# Reading a Greasy Patch with a Charged Rim: An Antibody Fv on a RelE/StbE-Family Toxin

## The site and its chemical problem

The target is a bacterial addiction module toxin of the RelE/StbE family; the chain shown may be one domain of it. Its site poses a mixed problem. Leucines and isoleucines from helices and strands form a greasy surface that rewards being shielded from water. Around them lie lysines and glutamates, which are costly to bury without a partner, and strand backbone that can hydrogen-bond. A binder has to satisfy all three at once.

Nothing here has been measured: the structures and every effect on binding are computational predictions.

Target sequence: MPAKYLSTDKSVQKQLKKLPLHINEKVIKVLSVIQENPLSGVRLHGDLKNYYKFRVGDYRIIYKFDKTLSIVEILKVEHRQGVYR

Starting antibody Fv, heavy chain (H:) and light chain (L:): VH: DVQLQESGPSLVKPSQTLSLTCSVTGDSIKNNINSWIRKFPGNRLEYMGYVLTKGKIRYNPSLKSRISITRDTSKNQYYLDLNSVTTEDTATYYCANNAFAYWGQGTLVTVSA VL: DIVLTQSPATLSVTPGNSVSLSCRASQSVYLFLHWYQQKSHESPRLLIKYIKKLESGIPSRFSGSGSGTDFTLSINSVETEDFGMYFCQQSFSFPFTFGGGTKLEIK

Structure prediction before any mutation:
């Protein structure tokens, strides 16, 4: 079920500006995939209900899906370092 | 079928508060992004702000502390208050939802002494 | 704020011909670019969301393309009902902003 709305916050916007060009292009494609199917990401563990991650090469996108509002909120685009919080 | 309708005064004096109501039928405002947008003379559109829930509100910084967007889910209405208006606030005001897929008819508000 | 610059300001066309309308962003808005039509005395109507996704009920003669900072709305075989104002809008960075519009008028 596609999401009606896709949003970013200020920190994500800064992260996107710093990405290498070829990663940026892949992220754009993945954001479209996430919007078309918000449940395609991997759910995060524990108390992070409705939070997902989606791998893009050496990077990952952390997002939240609000099913009632049909909104995907992009929360982080970060290098996969094993640090997760 | 979702419908939005703006209501409120068509004339407001400078320094007063402009208050508008958006009445929604066909869906609950709890299920949608509830936005206010205005169109100035000369076809310039400005996104004023939105409310999702009581704690998730975003206002255009250009309006600073002059703007307040609130809602009443029991009446299925949401509201715009714009304080300390000037003639530069003369515009057609629209309410909109669902990432701007549904817009009200628009209401012209003139600010004049 | 992200500035969206639309060109041309006015575009005159004979019905049946095709046109392209330009929107340029002051910084990348990624896929977060949308197109609206507003006819005289009507509210804006969403045509295309996220660069190229046609909204339900919009004729297939409308299409969108572009990436990053440069975006195009194309109308294949313009019909008389298509005349009016066209706006691009970004939803990448709040406050969301609109372009200044392109007026599509009969030649």
């Amino acid at each position: 079920m596609p999401a009606k709305y896709l949003s970013t916050d200020k920190s994500v916007q800064k992260q996107l500006k710093k990405l290498p060009l070829h990663i940026n292009e892949k992220v754009i494609k993945v954001l479209s995939v996430i919007q078309e199917n918000p449940l395609s990401g991997v759910r995060l563990h524990g108390d992070l209900k409705n939070y997902y991650k989606f791998r893009v090469g050496d990077y990952r996108i952390i997002y939240k899906f609000d099913k009632t509002l049909s909104i995907v909120e992009i929360l982080k685009v970060e290098h996969r370092q094993g640090v997760y919080r | 079928d979702v419908q939005l309708q703006e209501s409120g005064p068509s004339l407001v004096k400078p320094s007063q508060t402009l208050s508008l109501t958006c009445s929604v039928t066909g869906d609950s405002i709890k299920n949608n992004i509830n936005s206010w947008i205005r169109k100035f003379p000369g076809n310039r559109l400005e996104y004023m702000g939105y409310v999702l829930t009581k704690g998730k509100i975003r206002y255009n910084p250009s309006l600073k502390s002059r703007i307040s967007i609130t809602r009443d889910t029991s009446k299925n209405q949401y509201y715009l208050d714009l304080n300390s208006v000037t003639t530069e606030d003369t515009a057609t005001y629209y309410c909109a939802n669902n990432a701007f897929a549904y817009w009200g008819q628009g209401t012209l508000v003139t600010v004049s002494a | 704020d992200i500035v969206l610059t639309q060109s041309p300001a006015t575009l005159s066309v004979t019905p049946g011909n095709s046109v392209s309308l330009s929107c340029r962003a002051s910084q990348s808005v990624y896929l977060f670019l949308h197109w609206y039509q507003q006819k005289s005395h009507e509210s804006p109507r969403l045509l295309i969301k996220y660069i190229k996704k046609l909204e339900s009920g919009i004729p297939s003669r409308f299409s969108g393309s572009g990436s990053g900072t440069d975006f195009t709305l194309s109308i294949n075989s313009v019909e008389t009902e298509d005349f009016g104002m066209y706006f691009c809008q970004q939803s990448f960075s709040f406050p969301f902003t609109f372009g200044g519009g392109t007026k599509l008028e009969i030649k």

Numbering runs sequentially along each chain, not by an antibody scheme. The starting design is the first incumbent, and each step is judged against the incumbent of the moment.

## Light-chain loops L1 and L3

Step 1. Problem: L:Y30 sits in CDR-L1. What does the substitution Y30H do?

Solution: It is predicted to be strongly deleterious, and the incumbent stays. Y30 packs on target L16, N24 and I28, and its side chain hydrogen-bonds to the backbone of L16. The model places H30 too uncertainly for its contacts to be read. A likely reason is that histidine is smaller and more polar, so it covers the greasy helix surface less well.

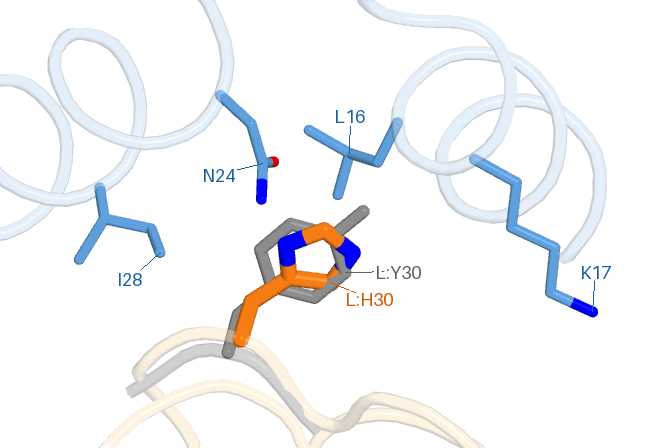
Close-up of L:Y30H with target L16, K17, N24 and I28; the old side chain is gray, the new one orange and the target's residues blue. Here and below, any dashes link polar atoms that lie close in one sampled model; the discussion ignores those that don't recur across predictions.

Step 2. Problem: L:S93 is a small residue in CDR-L3. What follows from S93H?

Solution: S93H comes out behind in the prediction, so the incumbent is kept. S93 has only a marginal contact with target Q13, and H93 has no reliable placement. Perhaps the loop has little room for a larger side chain here.

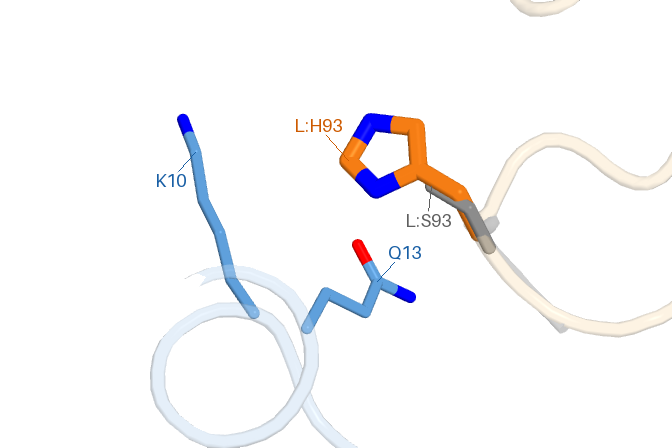
Close-up of L:S93H with target K10 and Q13.

Step 3. Problem: L:L31 neighbors Y30 in CDR-L1. How does L31H fare?

Solution: It is strongly disfavored by the calculation, and the incumbent is unchanged. L31 packs on target L6 and L31, a leucine among leucines. H31 is not positioned with confidence. Putting a polar ring where a greasy side chain was probably weakens the match.

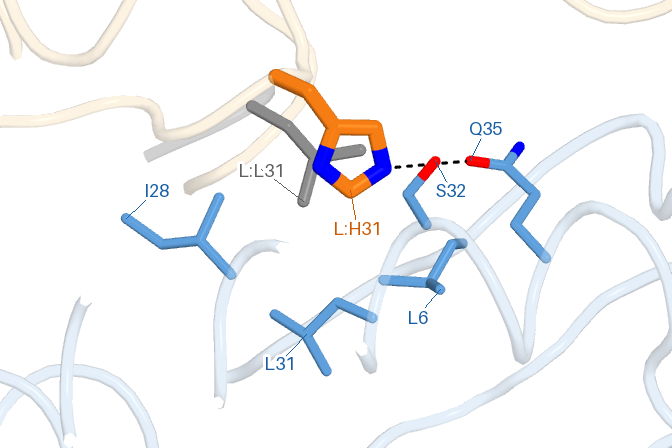
Close-up of L:L31H with target L6, I28, L31, S32 and Q35.

Step 4. Problem: Back at L:Y30, what does Y30N do?

Solution: Y30N underperforms in silico by a wide margin, and the incumbent remains. The tyrosine's packing on L16, N24 and I28 and its hydrogen bond to the L16 backbone are again at stake, and the pose of N30 is unresolved. Asparagine is short and polar, so it likely offers too little greasy surface.

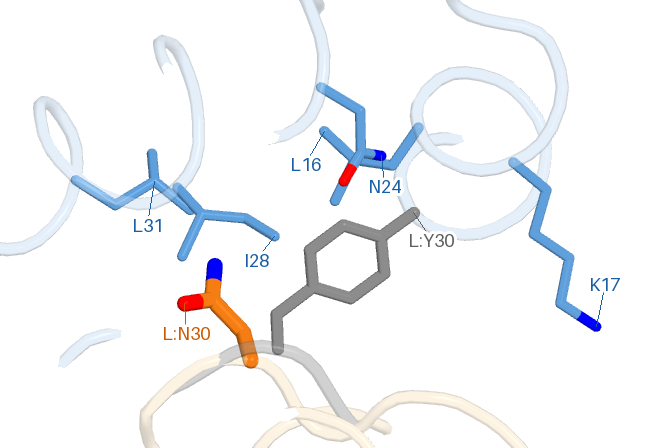
Close-up of L:Y30N with target L16, K17, N24, I28 and L31.

Step 5. Problem: L:F32 is a third CDR-L1 residue. What is the effect of F32N?

Solution: The substitution is predicted to be neutral, and the incumbent is retained. F32 packs on target L6 and T8. N32 gives that up, but its side chain hydrogen-bonds to the backbone of L6, while L:L31 also comes to pack on target S32. The new contacts may roughly offset the lost packing.

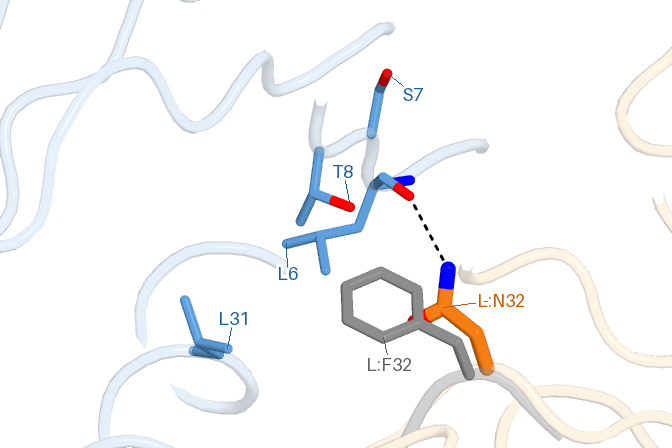
Close-up of L:F32N with target L6, S7, T8 and L31.

## Heavy-chain loops H1 and H2

Step 6. Problem: H:I33 lies in CDR-H1. What does I33R change?

Solution: I33R outperforms the incumbent in silico by a wide margin and becomes the new incumbent. I33 packs on target Y5 and I71; R33 keeps only the Y5 packing, and L:L31 gains packing on S32. These contacts do not account for so large a gain.

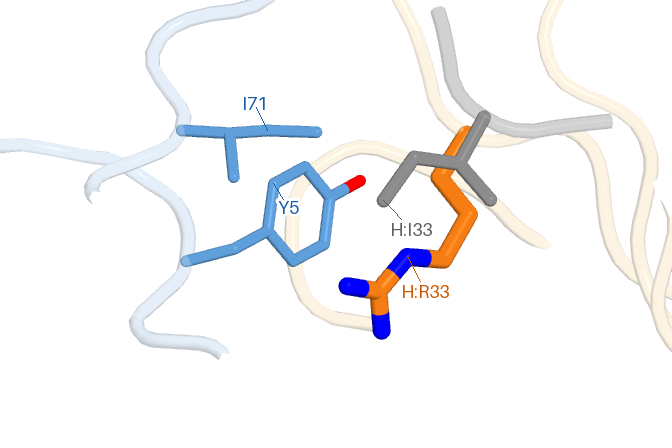
Close-up of H:I33R with target Y5 and I71.

Step 7. Problem: H:G55 is in CDR-H2. What happens with G55D, which adds a negative charge?

Solution: G55D comes out ahead in the prediction and is carried forward as the incumbent. Neither G55 nor D55 makes a steady contact with the target, so the contacts leave the gain unexplained. Longer-range attraction to the lysine-rich target is possible, but only a guess.

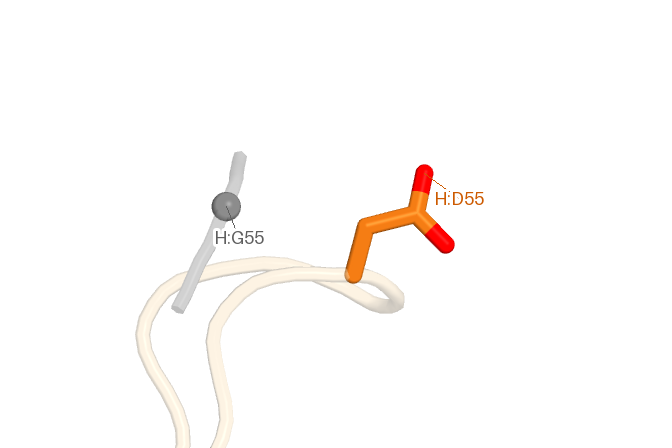
Close-up of H:G55D, with the old binder laid onto the new pose; no target residue is close enough to be drawn.

## L1 and L3 along the helix

Step 8. Problem: What if L:Y30 becomes a greasy but non-aromatic residue, Y30L?

Solution: Y30L is disfavored by the calculation, and the incumbent stands. Packing on L16 and I28 survives, but the side-chain hydrogen bond to the L16 backbone goes. Elsewhere, H:N98 loses its backbone hydrogen bond to target Y5. Leucine is greasy enough, but probably covers less surface than an aromatic ring.

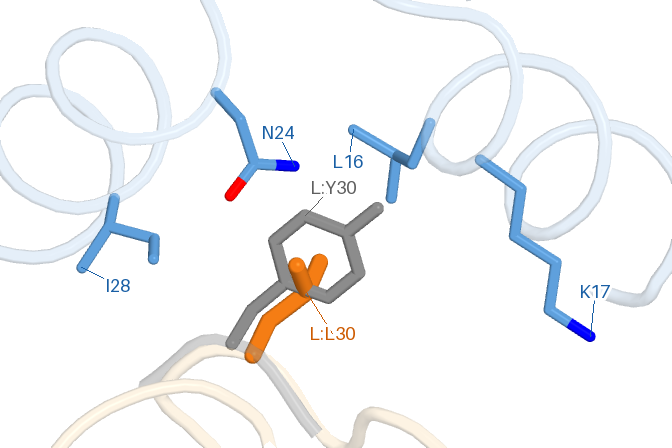
Close-up of L:Y30L with target L16, K17, N24 and I28.

Step 9. Problem: L:F92 is in CDR-L3. What does F92S do?

Solution: It is predicted to be strongly deleterious, leaving the incumbent in place. F92 packs on target Q13 and L16, and its backbone hydrogen-bonds to T8 and Q13. S92 cannot be placed dependably. Serine is small and polar, so loss of the ring's packing is a plausible cause.

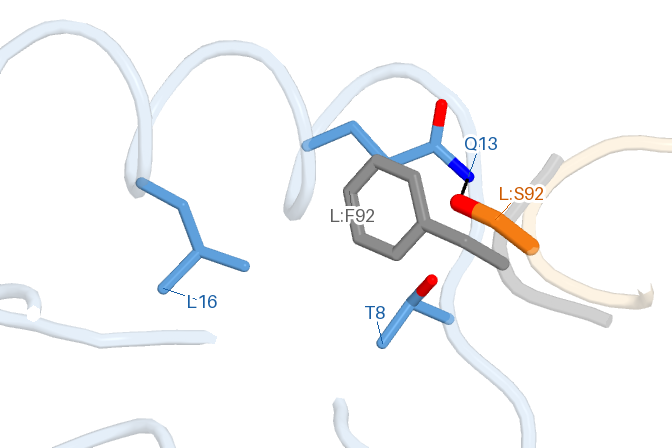
Close-up of L:F92S with target T8, Q13 and L16.

## H1, L1 and H2 around the rim

Step 10. Problem: H:R33 is now the residue in CDR-H1. How does R33H compare?

Solution: R33H is neutral in the prediction, so the incumbent is not replaced. R33 packs on Y5 and hydrogen-bonds to it through its backbone; H33 packs on Y5 and I71 without that bond. Also lost are the hydrogen bond from H:N32 to K4 and the backbone bonds from H:N98 and H:A99 to Y5. The regained I71 packing may help to compensate.

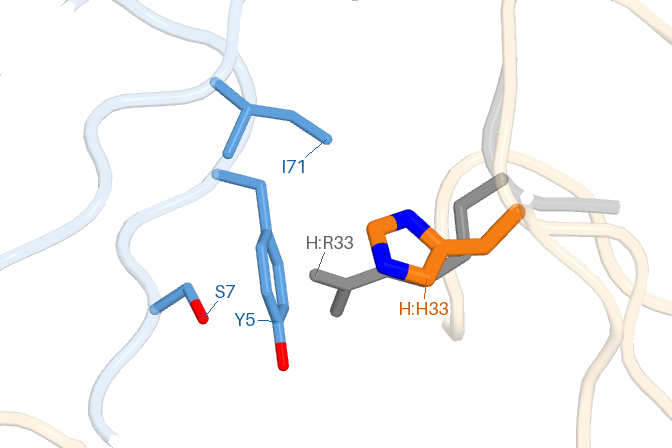
Close-up of H:R33H with target Y5, S7 and I71.

Step 11. Problem: L:Q27 sits in CDR-L1. What does its acidic counterpart bring, in Q27E?

Solution: The calculation favors neither version, and the incumbent holds. Q27 hydrogen-bonds to target K17, whereas E27 forms a salt bridge with the same lysine. One polar partner replaces another, which may be why little changes.

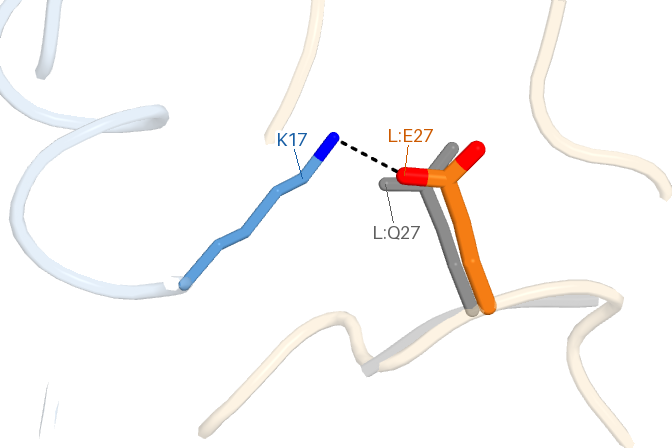
Close-up of L:Q27E with target K17.

Step 12. Problem: H:L52 belongs to CDR-H2. What comes of the larger, aromatic L52F?

Solution: L52F performs on a par with the incumbent in silico and is not adopted. L52 packs on target L69 and I71; F52 packs on Y5 and L69. H:N31 and H:T53 gain packing on L69, while H:N98 and H:A99 lose backbone hydrogen bonds to Y5. Gains and losses appear to balance.

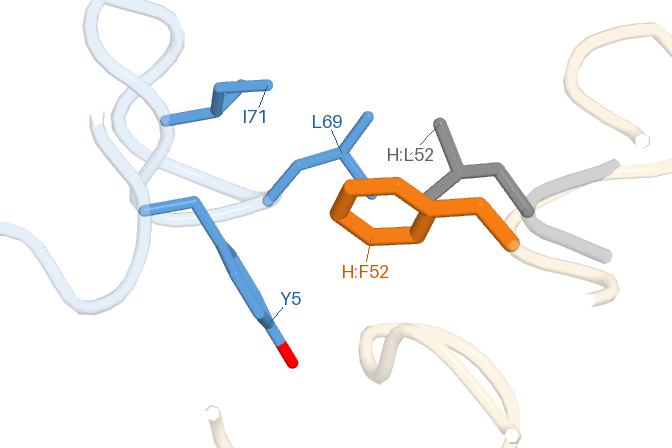
Close-up of H:L52F with target Y5, L69 and I71.

## L3 and L1 over the helix

Step 13. Problem: What if the ring at L:F92 grows, as in F92W?

Solution: F92W falls far behind in the prediction, and the incumbent stays. W92 keeps the backbone hydrogen bonds to T8 and Q13 and packs on T8, Q13 and L16. Its neighbors suffer: L:L31 loses packing on L6, L:F32 loses packing on T8, and L:Y50 loses its hydrogen bond to the L6 backbone. The bulkier ring may disturb the surrounding fit.

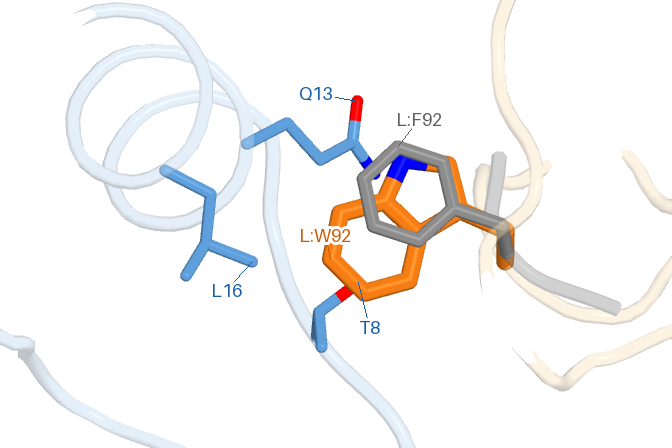
Close-up of L:F92W with target T8, Q13 and L16.

Step 14. Problem: And if the ring at L:Y30 grows, as in Y30W?

Solution: Y30W is predicted to be beneficial and becomes the incumbent. Y30 packs on L16 and I28 and hydrogen-bonds to the L16 backbone. W30 lacks that bond but packs on L16, N24, V27 and I28. The broader greasy contact probably outweighs the lost bond.

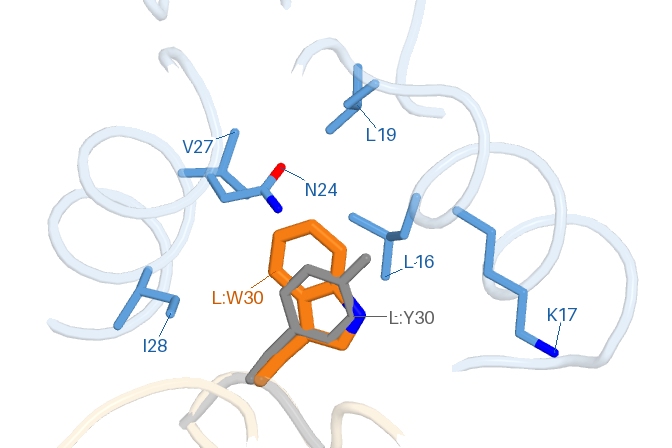
Close-up of L:Y30W with target L16, K17, L19, N24, V27 and I28.

Step 15. Problem: What does a smaller, more polar ring do at L:F92, in F92H?

Solution: F92H is strongly disfavored by the calculation, so the incumbent is kept. The phenylalanine's packing on Q13 and L16 and its backbone bonds to T8 and Q13 are no longer assured, since H92 lacks a trustworthy pose. Histidine's polarity likely suits this greasy contact poorly.

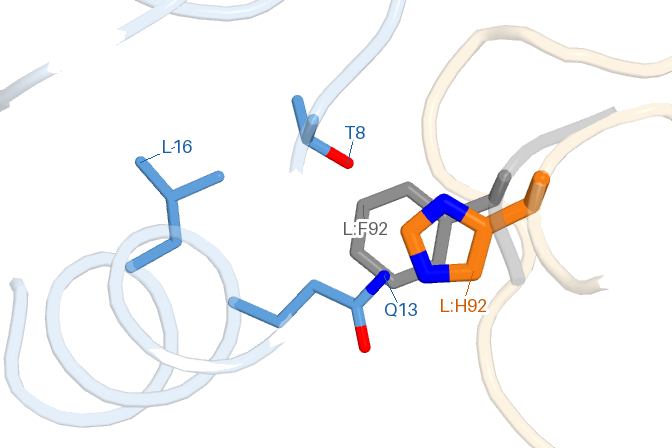
Close-up of L:F92H with target T8, Q13 and L16.

## The H3 loop

Step 16. Problem: H:A99 is in CDR-H3. What does the rigid residue in A99P do?

Solution: A99P is predicted to be neutral, and the incumbent remains. A99 packs on K4 and Y5 and hydrogen-bonds to Y5 through its backbone; P99 retains only a slight touch on K4. The contacts do not explain why this loss costs so little.

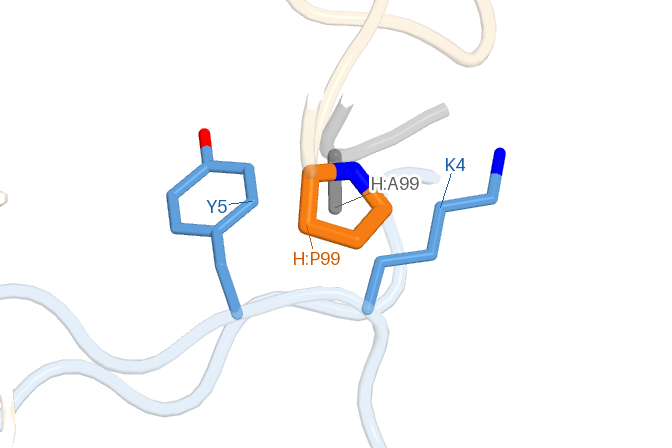
Close-up of H:A99P with target K4 and Y5.

Step 17. Problem: Next door in CDR-H3, what does N98S change?

Solution: N98S neither leads nor trails in the prediction, and the incumbent is unchanged. N98 packs on K4, while S98 instead makes a backbone hydrogen bond to Y5. One modest contact seems to stand in for another.

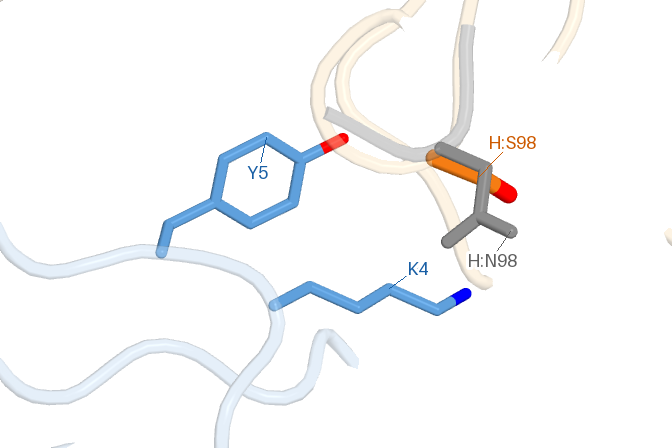
Close-up of H:N98S with target K4 and Y5.

## The resulting complex

The overall best is the incumbent from step 14, which carries H:I33R, H:G55D and L:Y30W. It is predicted to bind far better than the starting design.

Final design: VH: DVQLQESGPSLVKPSQTLSLTCSVTGDSIKNNRNSWIRKFPGNRLEYMGYVLTKDKIRYNPSLKSRISITRDTSKNQYYLDLNSVTTEDTATYYCANNAFAYWGQGTLVTVSA VL: DIVLTQSPATLSVTPGNSVSLSCRASQSVWLFLHWYQQKSHESPRLLIKYIKKLESGIPSRFSGSGSGTDFTLSINSVETEDFGMYFCQQSFSFPFTFGGGTKLEIK

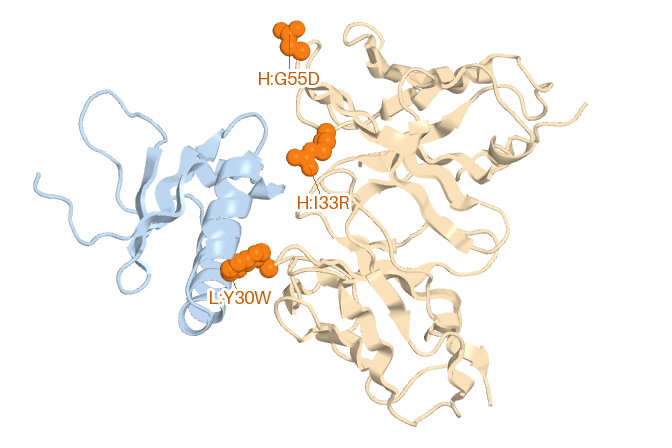
The whole final complex, with the target pale blue, the binder pale orange and the side chains that differ from the start as orange spheres.

## What this target wants from a binder

The predictions favor a light chain that carries the greasy core. L:30 wants a large aromatic side chain over L16, N24, V27 and I28: tryptophan leads tyrosine, while leucine, histidine and asparagine all trail it. L:92 wants phenylalanine specifically, since serine, histidine and tryptophan all fall far behind. L:31 is best left as leucine against L6 and L31, though only histidine is tested against it. L:93 is better small than as histidine. L:32 is more tolerant, accepting phenylalanine or asparagine.

On the heavy chain, position 33 favors arginine over isoleucine, with histidine about equal to arginine; the contacts do not say why. Aspartate at H:55 is favored over glycine, also without a contact to explain it. H:52, H:98 and H:99 tolerate the substitutions tried, as does L:27 facing K17. In the final model, L:Y50 hydrogen-bonds to the L6 backbone and L:K53 forms a salt bridge with E36, but neither position is tested.

What to avoid, on these predictions, is a small or polar side chain at L:30 or L:92, histidine at L:31, and the assumption that a bigger ring always helps: tryptophan is favored at L:30 and strongly disfavored at L:92.